The binder covered a largely hydrophobic surface of the START domain-containing coenzyme Q-binding protein COQ10 from a Nitrososphaerota archaeon. Both strands and helices of the target contributed to this site, which was met by a three-helix minibinder of 63 residues.

Target sequence: MAKFDVDIFVSSNSVKLFELATDFENFNRFSPAQIKEISIVEQSDKEIITNEILTFNTIFKNVEIKQKTKHLVNYPKTITSEVIEGPFKKTVLEISFSDTETQTKISVKADVKIGLKYAILSPLIGRLYKGIVTGLIYKMNNVIMNDEKI

Starting binder: MLAILNRALKKMIVLAESKNASDEEKYKLAEEVVDEASQYSHDYTPEEIEELVDELKDLIKKL

This is the structural model for those sequences.
Amino acid sequence: MAKFDVDIFVSSNSVKLFELATDFENFNRFSPAQIKEISIVEQSDKEIITNEILTFNTIFKNVEIKQKTKHLVNYPKTITSEVIEGPFKKTVLEISFSDTETQTKISVKADVKIGLKYAILSPLIGRLYKGIVTGLIYKMNNVIMNDEKI
Amino acid sequence: MLAILNRALKKMIVLAESKNASDEEKYKLAEEVVDEASQYSHDYTPEEIEELVDELKDLIKKL
């Protein structure tokens, strides 16, 4: 298993960031080459279930990943996402949005369920996930800042 | 966001399971995994990317 947490500070409005992060079916705008499809398959007041199809190519084969994720959405403060079907089932990501006097603080916590065979990779997984999460948050911030100029 | 993270993880596992690959092929795949992840990273310097690639290569040899 691999766990990480990171705090990220950006200037954009916390509610706008939250709304962008919960726009699940359009989230591939930040990663168009990696996400083939995201669709909402069930929706209630605080619970959204998505199907995701992801792809990558290797020198040996093309790989397709299908997963189902449950999102608990506590607007406008917290999103908790759990893989309920597919690889790495029970992996959880929690994103929290809060205001400081000058910025928005985004706290991300993850608990990645990796098999015991691959446990040696756990420290590296945490560092790579922190990098990817940080970059995605900055991309979302940039989208909001560009929209505010228009 | 979780989907992108799990995709990166699956790619690392596919790389680790490539037992027929030469050391050079494993290094190239490790570079691709780290380079792809670093496209999103604001916190990684080029030196940190090289360190992560080397660490991934070493860990894969142990599997």

All structures and outcomes below were computed, and none was verified by measurement. Each design was made from the best design so far, initially the starting binder. Mutated positions belong to the binder, and their contact partners belong to the target.

## Design 1

When Leu2Met, Leu5Ala, Tyr40His and His42Gly were introduced, predicted binding held steady. Met2 reached further along the target's strands, to Thr91 and Val92, while Ala5 lost Leu93 and Val133. His40 traded tyrosine's hydrogen bonds to Ser31 and Gln34 for one to Lys139, and Gly42 gave up Tyr138. Gains and losses may have cancelled, and the mutations were dropped.

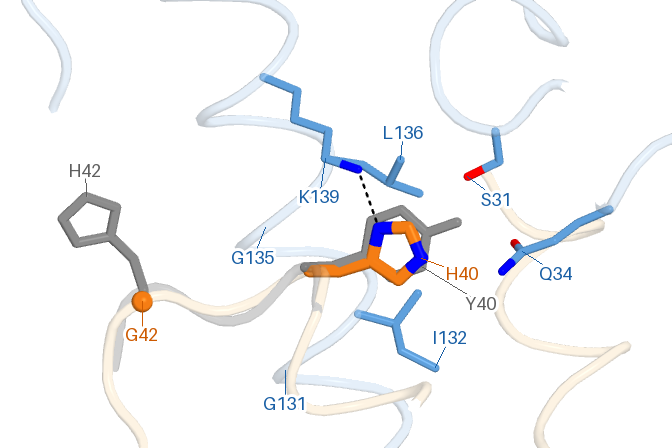
Tyr40His and His42Gly near target Ser31, Gln34 and Lys139, with old side chains in gray, new ones in orange and target residues in blue. Each close-up shows one of several predicted models, with close polar atoms joined by dashes; some don't hold up in repeat predictions, and the text doesn't count them.

## Design 2

Leu52Phe with Ile60Val had no appreciable predicted effect. Phe52 lay against target Leu124 and Arg127, just as leucine had, and position 60 made no lasting contact with either side chain. Neither was kept.

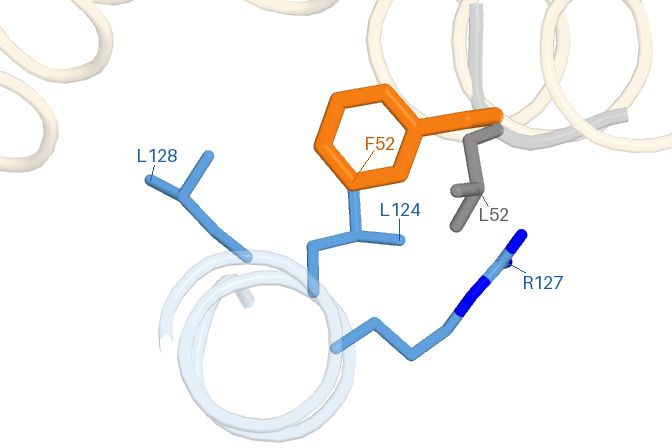
Leu52Phe beside target Leu124, Arg127 and Leu128.

## Design 3

Relative to the starting binder, Glu17Ile with Leu56Tyr greatly weakened the predicted association, and no reliable pose emerged. Isoleucine could not reproduce Glu17's hydrogen bond to target Tyr118, and tyrosine may have been too bulky where Leu56 had met Leu124. Both were discarded.

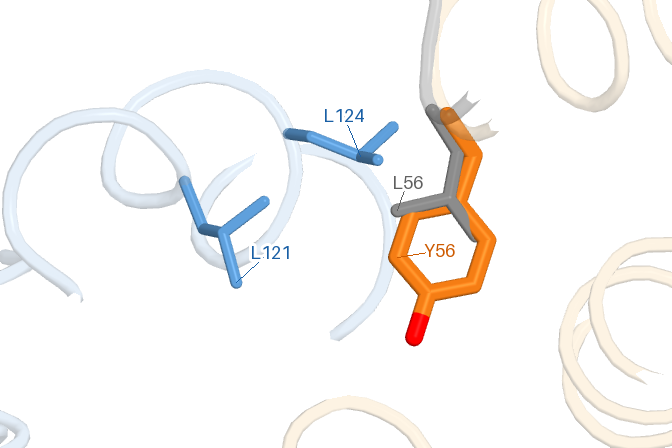
Leu56Tyr near target Leu121 and Leu124.

## Design 4

With Leu2Arg and Asp43Asn, predicted binding declined steeply and the binder could not be placed with confidence, so both were rejected. Asp43 had only grazed target Thr134, whereas Leu2 had nestled against Val83 and Leu93. A charge in that nonpolar setting was the likelier cause.

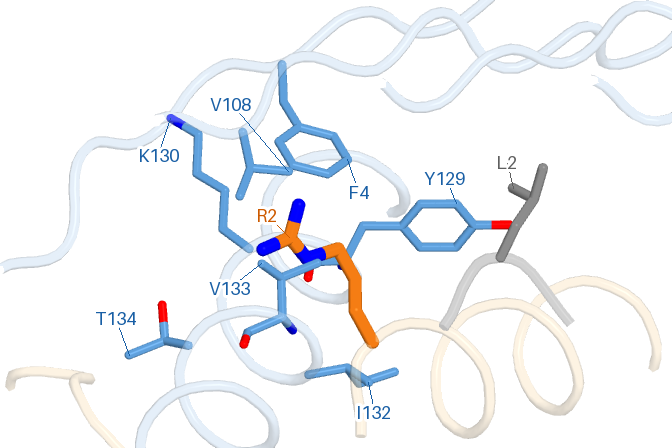
Leu2Arg, with the variant laid onto the earlier design's pose, near target Tyr129, Lys130 and Val133.

## Design 5

Glu17His with Glu55Gln was predicted to be neutral and was not retained. His17 preserved the hydrogen bond and packing with target Tyr118. Gln55 replaced a salt bridge to Arg127 with a hydrogen bond, suggesting that neither binder position required a negative charge.

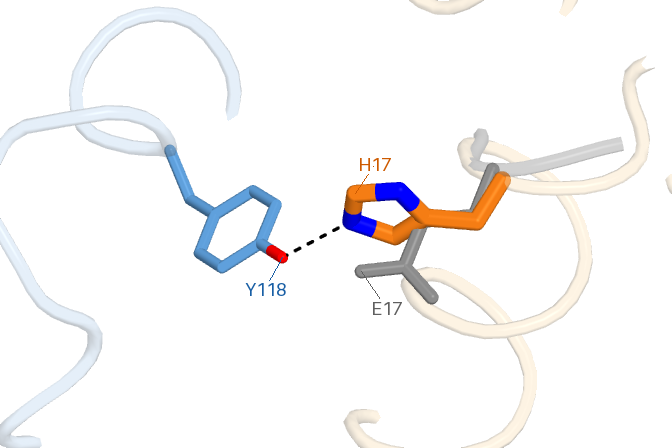
Glu17His beside target Tyr118.

## Design 6

Leu2Phe, Ala8Asn, Leu9Glu and Ala21Val together weakened the predicted association, left the pose uncertain and were set aside. Leu9 had sat among target Phe88, Ile114, Ile125 and Tyr129, where burying a carboxylate should be costly. The rigid ring at position 2, or the larger side chains near Ile132 and Phe60, could also have contributed.

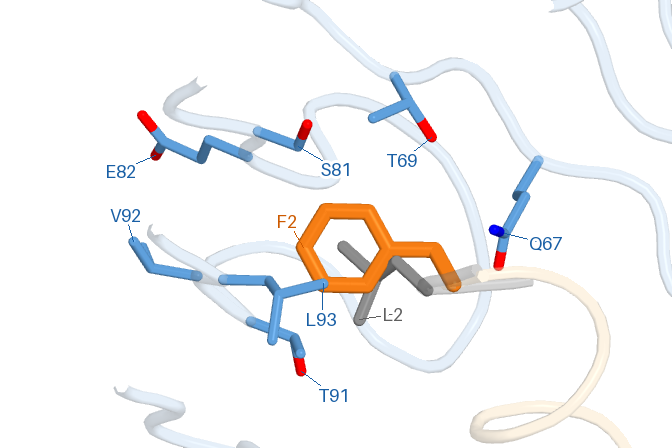
Leu2Phe near target Ser81, Thr91 and Leu93.

## Design 7

When Ala3Gly, Tyr40Leu, Tyr44Trp and Leu59Arg were introduced, predicted binding improved. Gly3 largely withdrew from target Glu52 and Leu54. Leu40 lost tyrosine's hydrogen bonds but still lay against Ile132, Gly135 and Lys139. Trp44 exchanged a hydrogen bond to the Arg127 backbone for packing on Leu128 and Gly131.

Arg59 stayed against target Ile120 and Leu124 and added a hydrogen bond to the Ile120 backbone, a dual role suited to its long aliphatic stem and polar tip. No single mutation could be credited, and all four were carried forward.

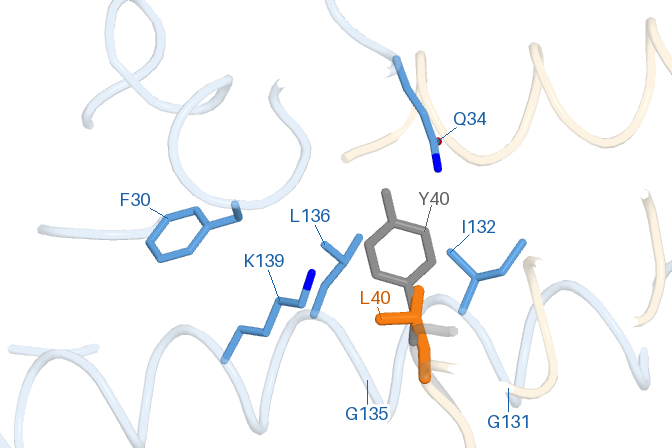
Tyr40Leu beside target Ile132, Gly135 and Lys139.

## Design 8

Lys10Ala with Leu52Phe was favorable in the prediction, and both were kept. Ala10 lost target Ile65 but retained Phe56 and Phe88, removing a charge from between aromatic rings. Phe52 covered Leu124 as well as Arg127, whereas leucine in this background had touched only Arg127. Leu52Phe had brought no gain in design 2, so the benefit may have come from Ala10 or from the changed surroundings.

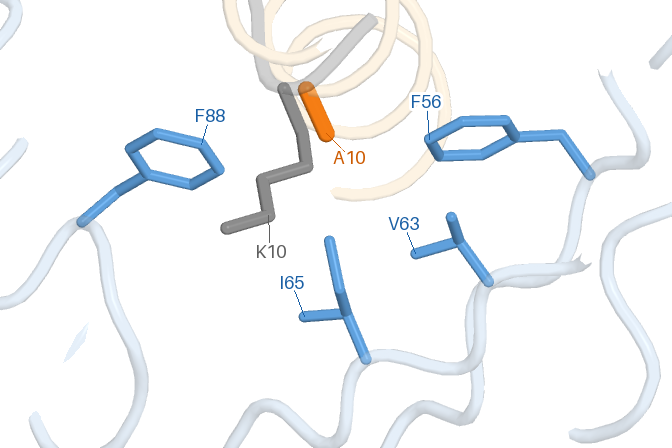
Lys10Ala among target Phe56, Ile65 and Phe88.

## Design 9

Relative to the best design so far, Leu5Ala with Glu17Asp did not alter the predicted association. Ala5 gave up target Leu93, Ile132 and Val133, touching only Tyr129. Asp17 kept the hydrogen bond to Tyr118 and added a salt bridge to Lys117, perhaps offsetting that loss. The pair was not adopted.

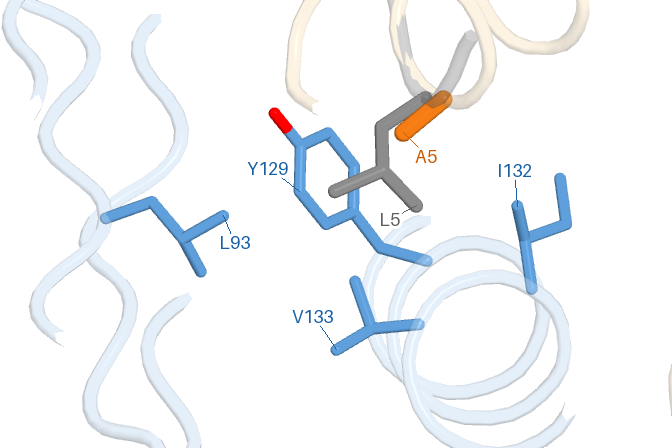
Leu5Ala near target Leu93, Tyr129, Ile132 and Val133.

## Design 10

On introducing Gly3Trp, Ile4Gln, Leu9Tyr and Ala16Leu, predicted binding declined. Trp3 reached widely, to target Phe24, Phe27 and Ile38 among others, and Leu16 stayed on Tyr118. However, Gln4 placed a polar amide beside Ile35 and Leu136, Tyr9 lost Tyr129, and binder residues 1 and 5 lost Leu93. The new bulk may have shifted the first helix, and the set was rejected.

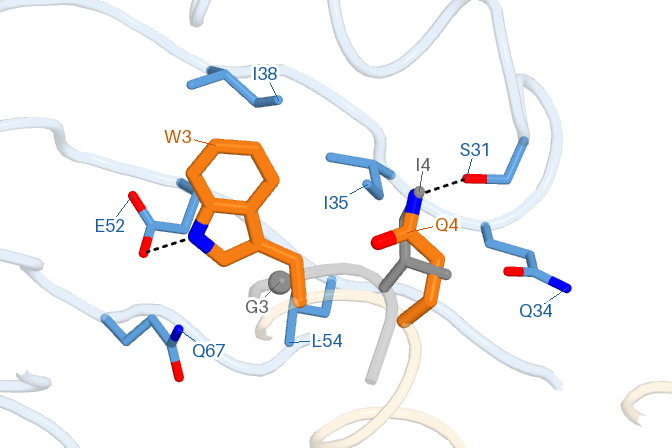
Gly3Trp and Ile4Gln near target Ser31, Ile35, Glu52 and Leu54.

## Design 11

Leu40Asn with Leu56Lys was strongly unfavorable in the prediction, gave no dependable pose and was discarded. Leu40 had covered target Ile132 and Leu136, and Leu56 had covered Leu124, so both mutations put polar groups against hydrophobic surface. Position 40 had tolerated histidine in design 1, while design 3 had also altered position 56, which cast more suspicion on the lysine.

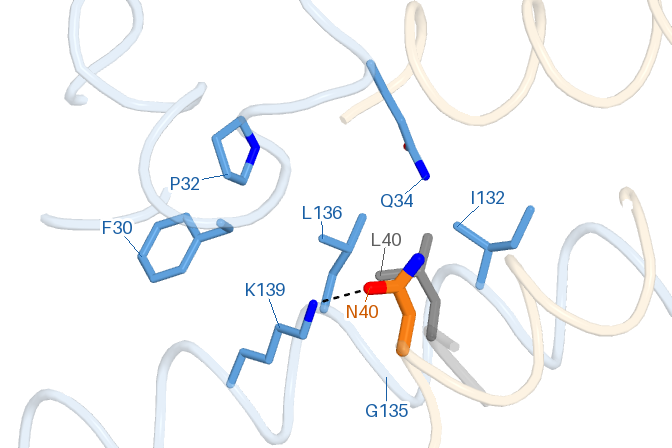
Leu40Asn near target Ile132, Leu136 and Lys139.

## Design 12

Leu29Met with Glu31Arg strengthened the predicted association, and both were carried forward. Met29 rested on target Thr58 and Phe60 as leucine had, and position 31 had no persistent target contact before or after. These contacts did not explain the gain.

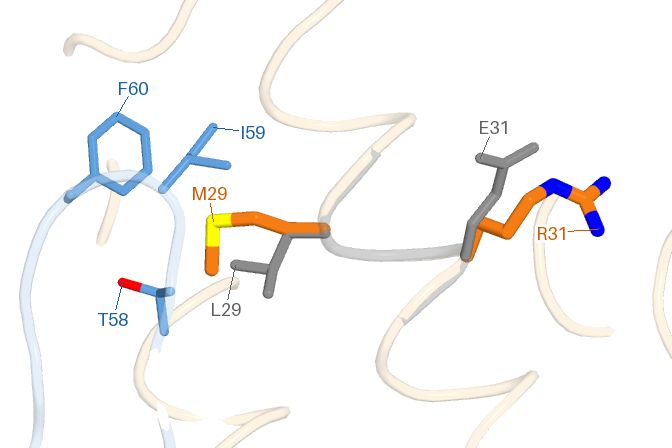
Leu29Met and Glu31Arg, shown with target Thr58, Ile59 and Phe60.

## Design 13

When Trp44Ala and Glu55Asp were introduced, predicted binding fell. Asp55 still touched target Leu124, but Ala44 lost the contact with Gly131. Glycine leaves a flat patch on a helix that a broad ring can cover, so removing the indole was a plausible cause. Neither mutation was kept.

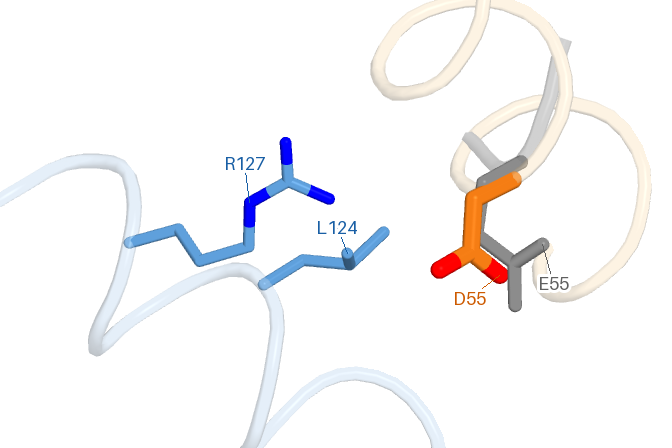
Glu55Asp near target Leu124 and Arg127.

## Design 14

Ala8Tyr with Glu48Lys was predicted to be highly unfavorable and was dropped. Ala8 had fitted against target Leu128, whereas Tyr8 met Ile132 instead, and binder Met12 and Trp44 lost their contacts with Leu124 and Gly131. The ring may have pushed the helices apart. Lys48 also put a like charge near Arg127, which glutamate had lightly touched.

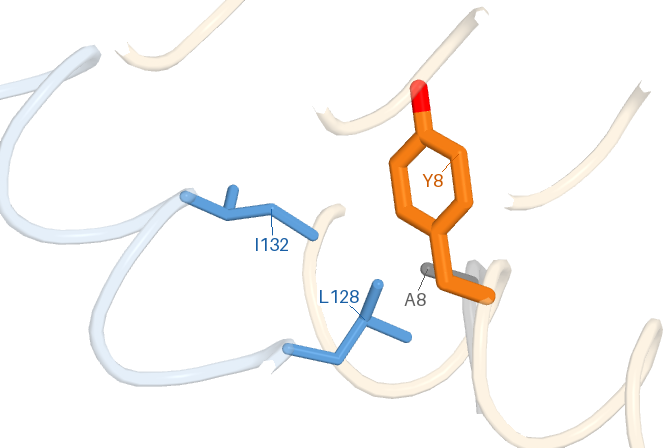
Ala8Tyr beside target Leu128 and Ile132.

## Design 15

Relative to the best design so far, Leu5Phe with Leu9Met sharply weakened the predicted association. Both kept their hydrophobic partners, and Met9 added target Val112, so their own contacts did not account for the loss. Binder Met12 and Trp44 again lost Leu124 and Gly131, possibly reflecting crowding along the first helix. The pair was rejected.

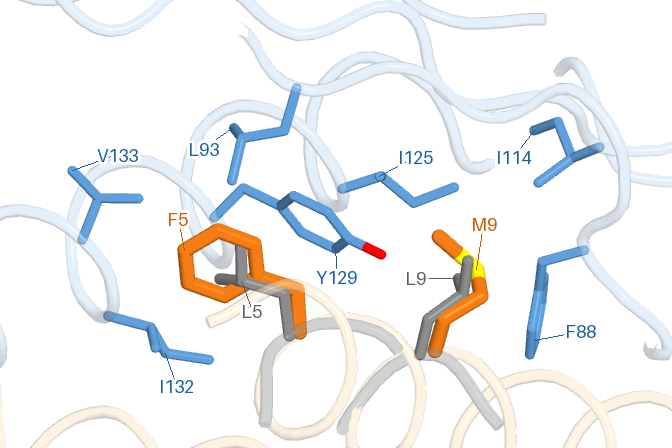
Leu9Met and Leu5Phe among target Phe88, Leu93, Ile125 and Tyr129.

## Design 16

When Leu2Met, Leu5Ala and Ser41Ala were introduced, predicted binding improved, and all three were kept. Met2 added target Thr91 to its contacts with Ser81, Val83 and Leu93, while Ala5 touched only Tyr129. Ala41 stayed on Gly131 without serine's hydroxyl, and binder Trp44 regained Leu128. The first two mutations had been part of neutral design 1, so Ala41 or the intervening changes may have made the difference.

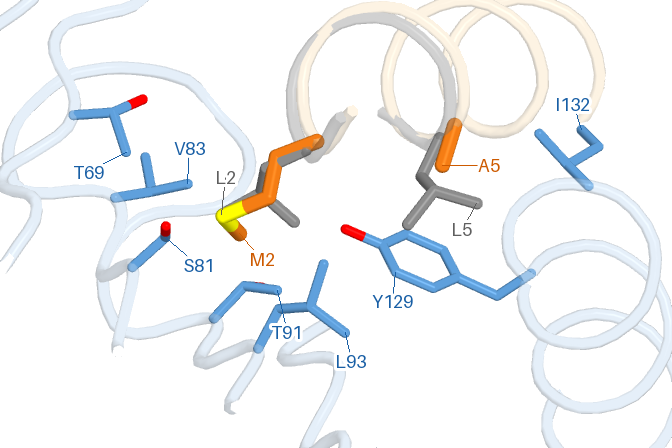
Leu2Met and Leu5Ala near target Val83, Thr91, Leu93 and Tyr129.

## What the target asks of a binder

Design 16 was the best overall, with a confidently modelled interface and far better predicted binding than the starting binder. It combined the mutations of designs 7, 8, 12 and 16.

Final binder: MMGIANRALAKMIVLAESKNASDEEKYKMAREVVDEASQLAHDWTPEEIEEFVDELKDRIKKL

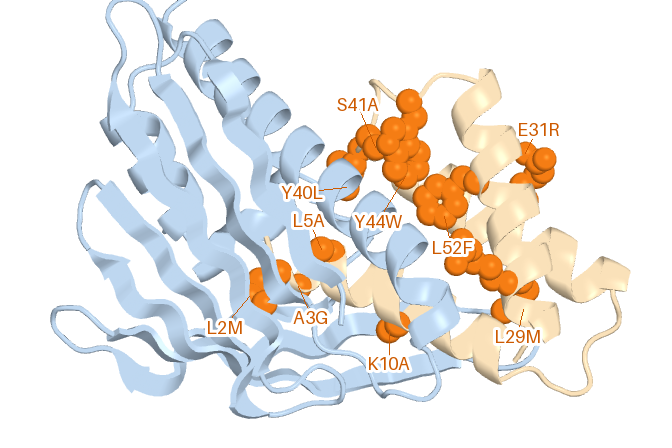
The final complex, with the target in pale blue, the binder in pale orange and side chains that differ from the start as orange spheres.

The predictions favored a first helix with nonpolar side chains of moderate size: Met1 and Ile4 against target Phe27 and Leu136, methionine or leucine at position 2 against Val83 and Leu93, and Leu9 against Phe88, Ile114 and Ile125. Small residues suited binder positions 3, 5, 8 and 10, although leucine also served at 5. Position 17 accepted several side chains able to hydrogen bond with target Tyr118.

Elsewhere, the predictions favored hydrophobic cover for the target's helix from Ile120 to Lys139: Leu40 on Ile132 and Leu136, Ala41 and Trp44 over Gly131, and Phe52 and Leu56 on Leu124, with Arg59 bonding to the Ile120 backbone. Binder Met29 covered the target's Phe60 loop.

The changes to avoid were charges at binder positions 2, 9 and 56, aromatic bulk at 3, 5, 8 and 56, and loss of the ring at 44. Each was tested alongside other mutations, so these remained inferences. Across the designs, a comfortable fit appeared to matter more to predicted binding than added contacts.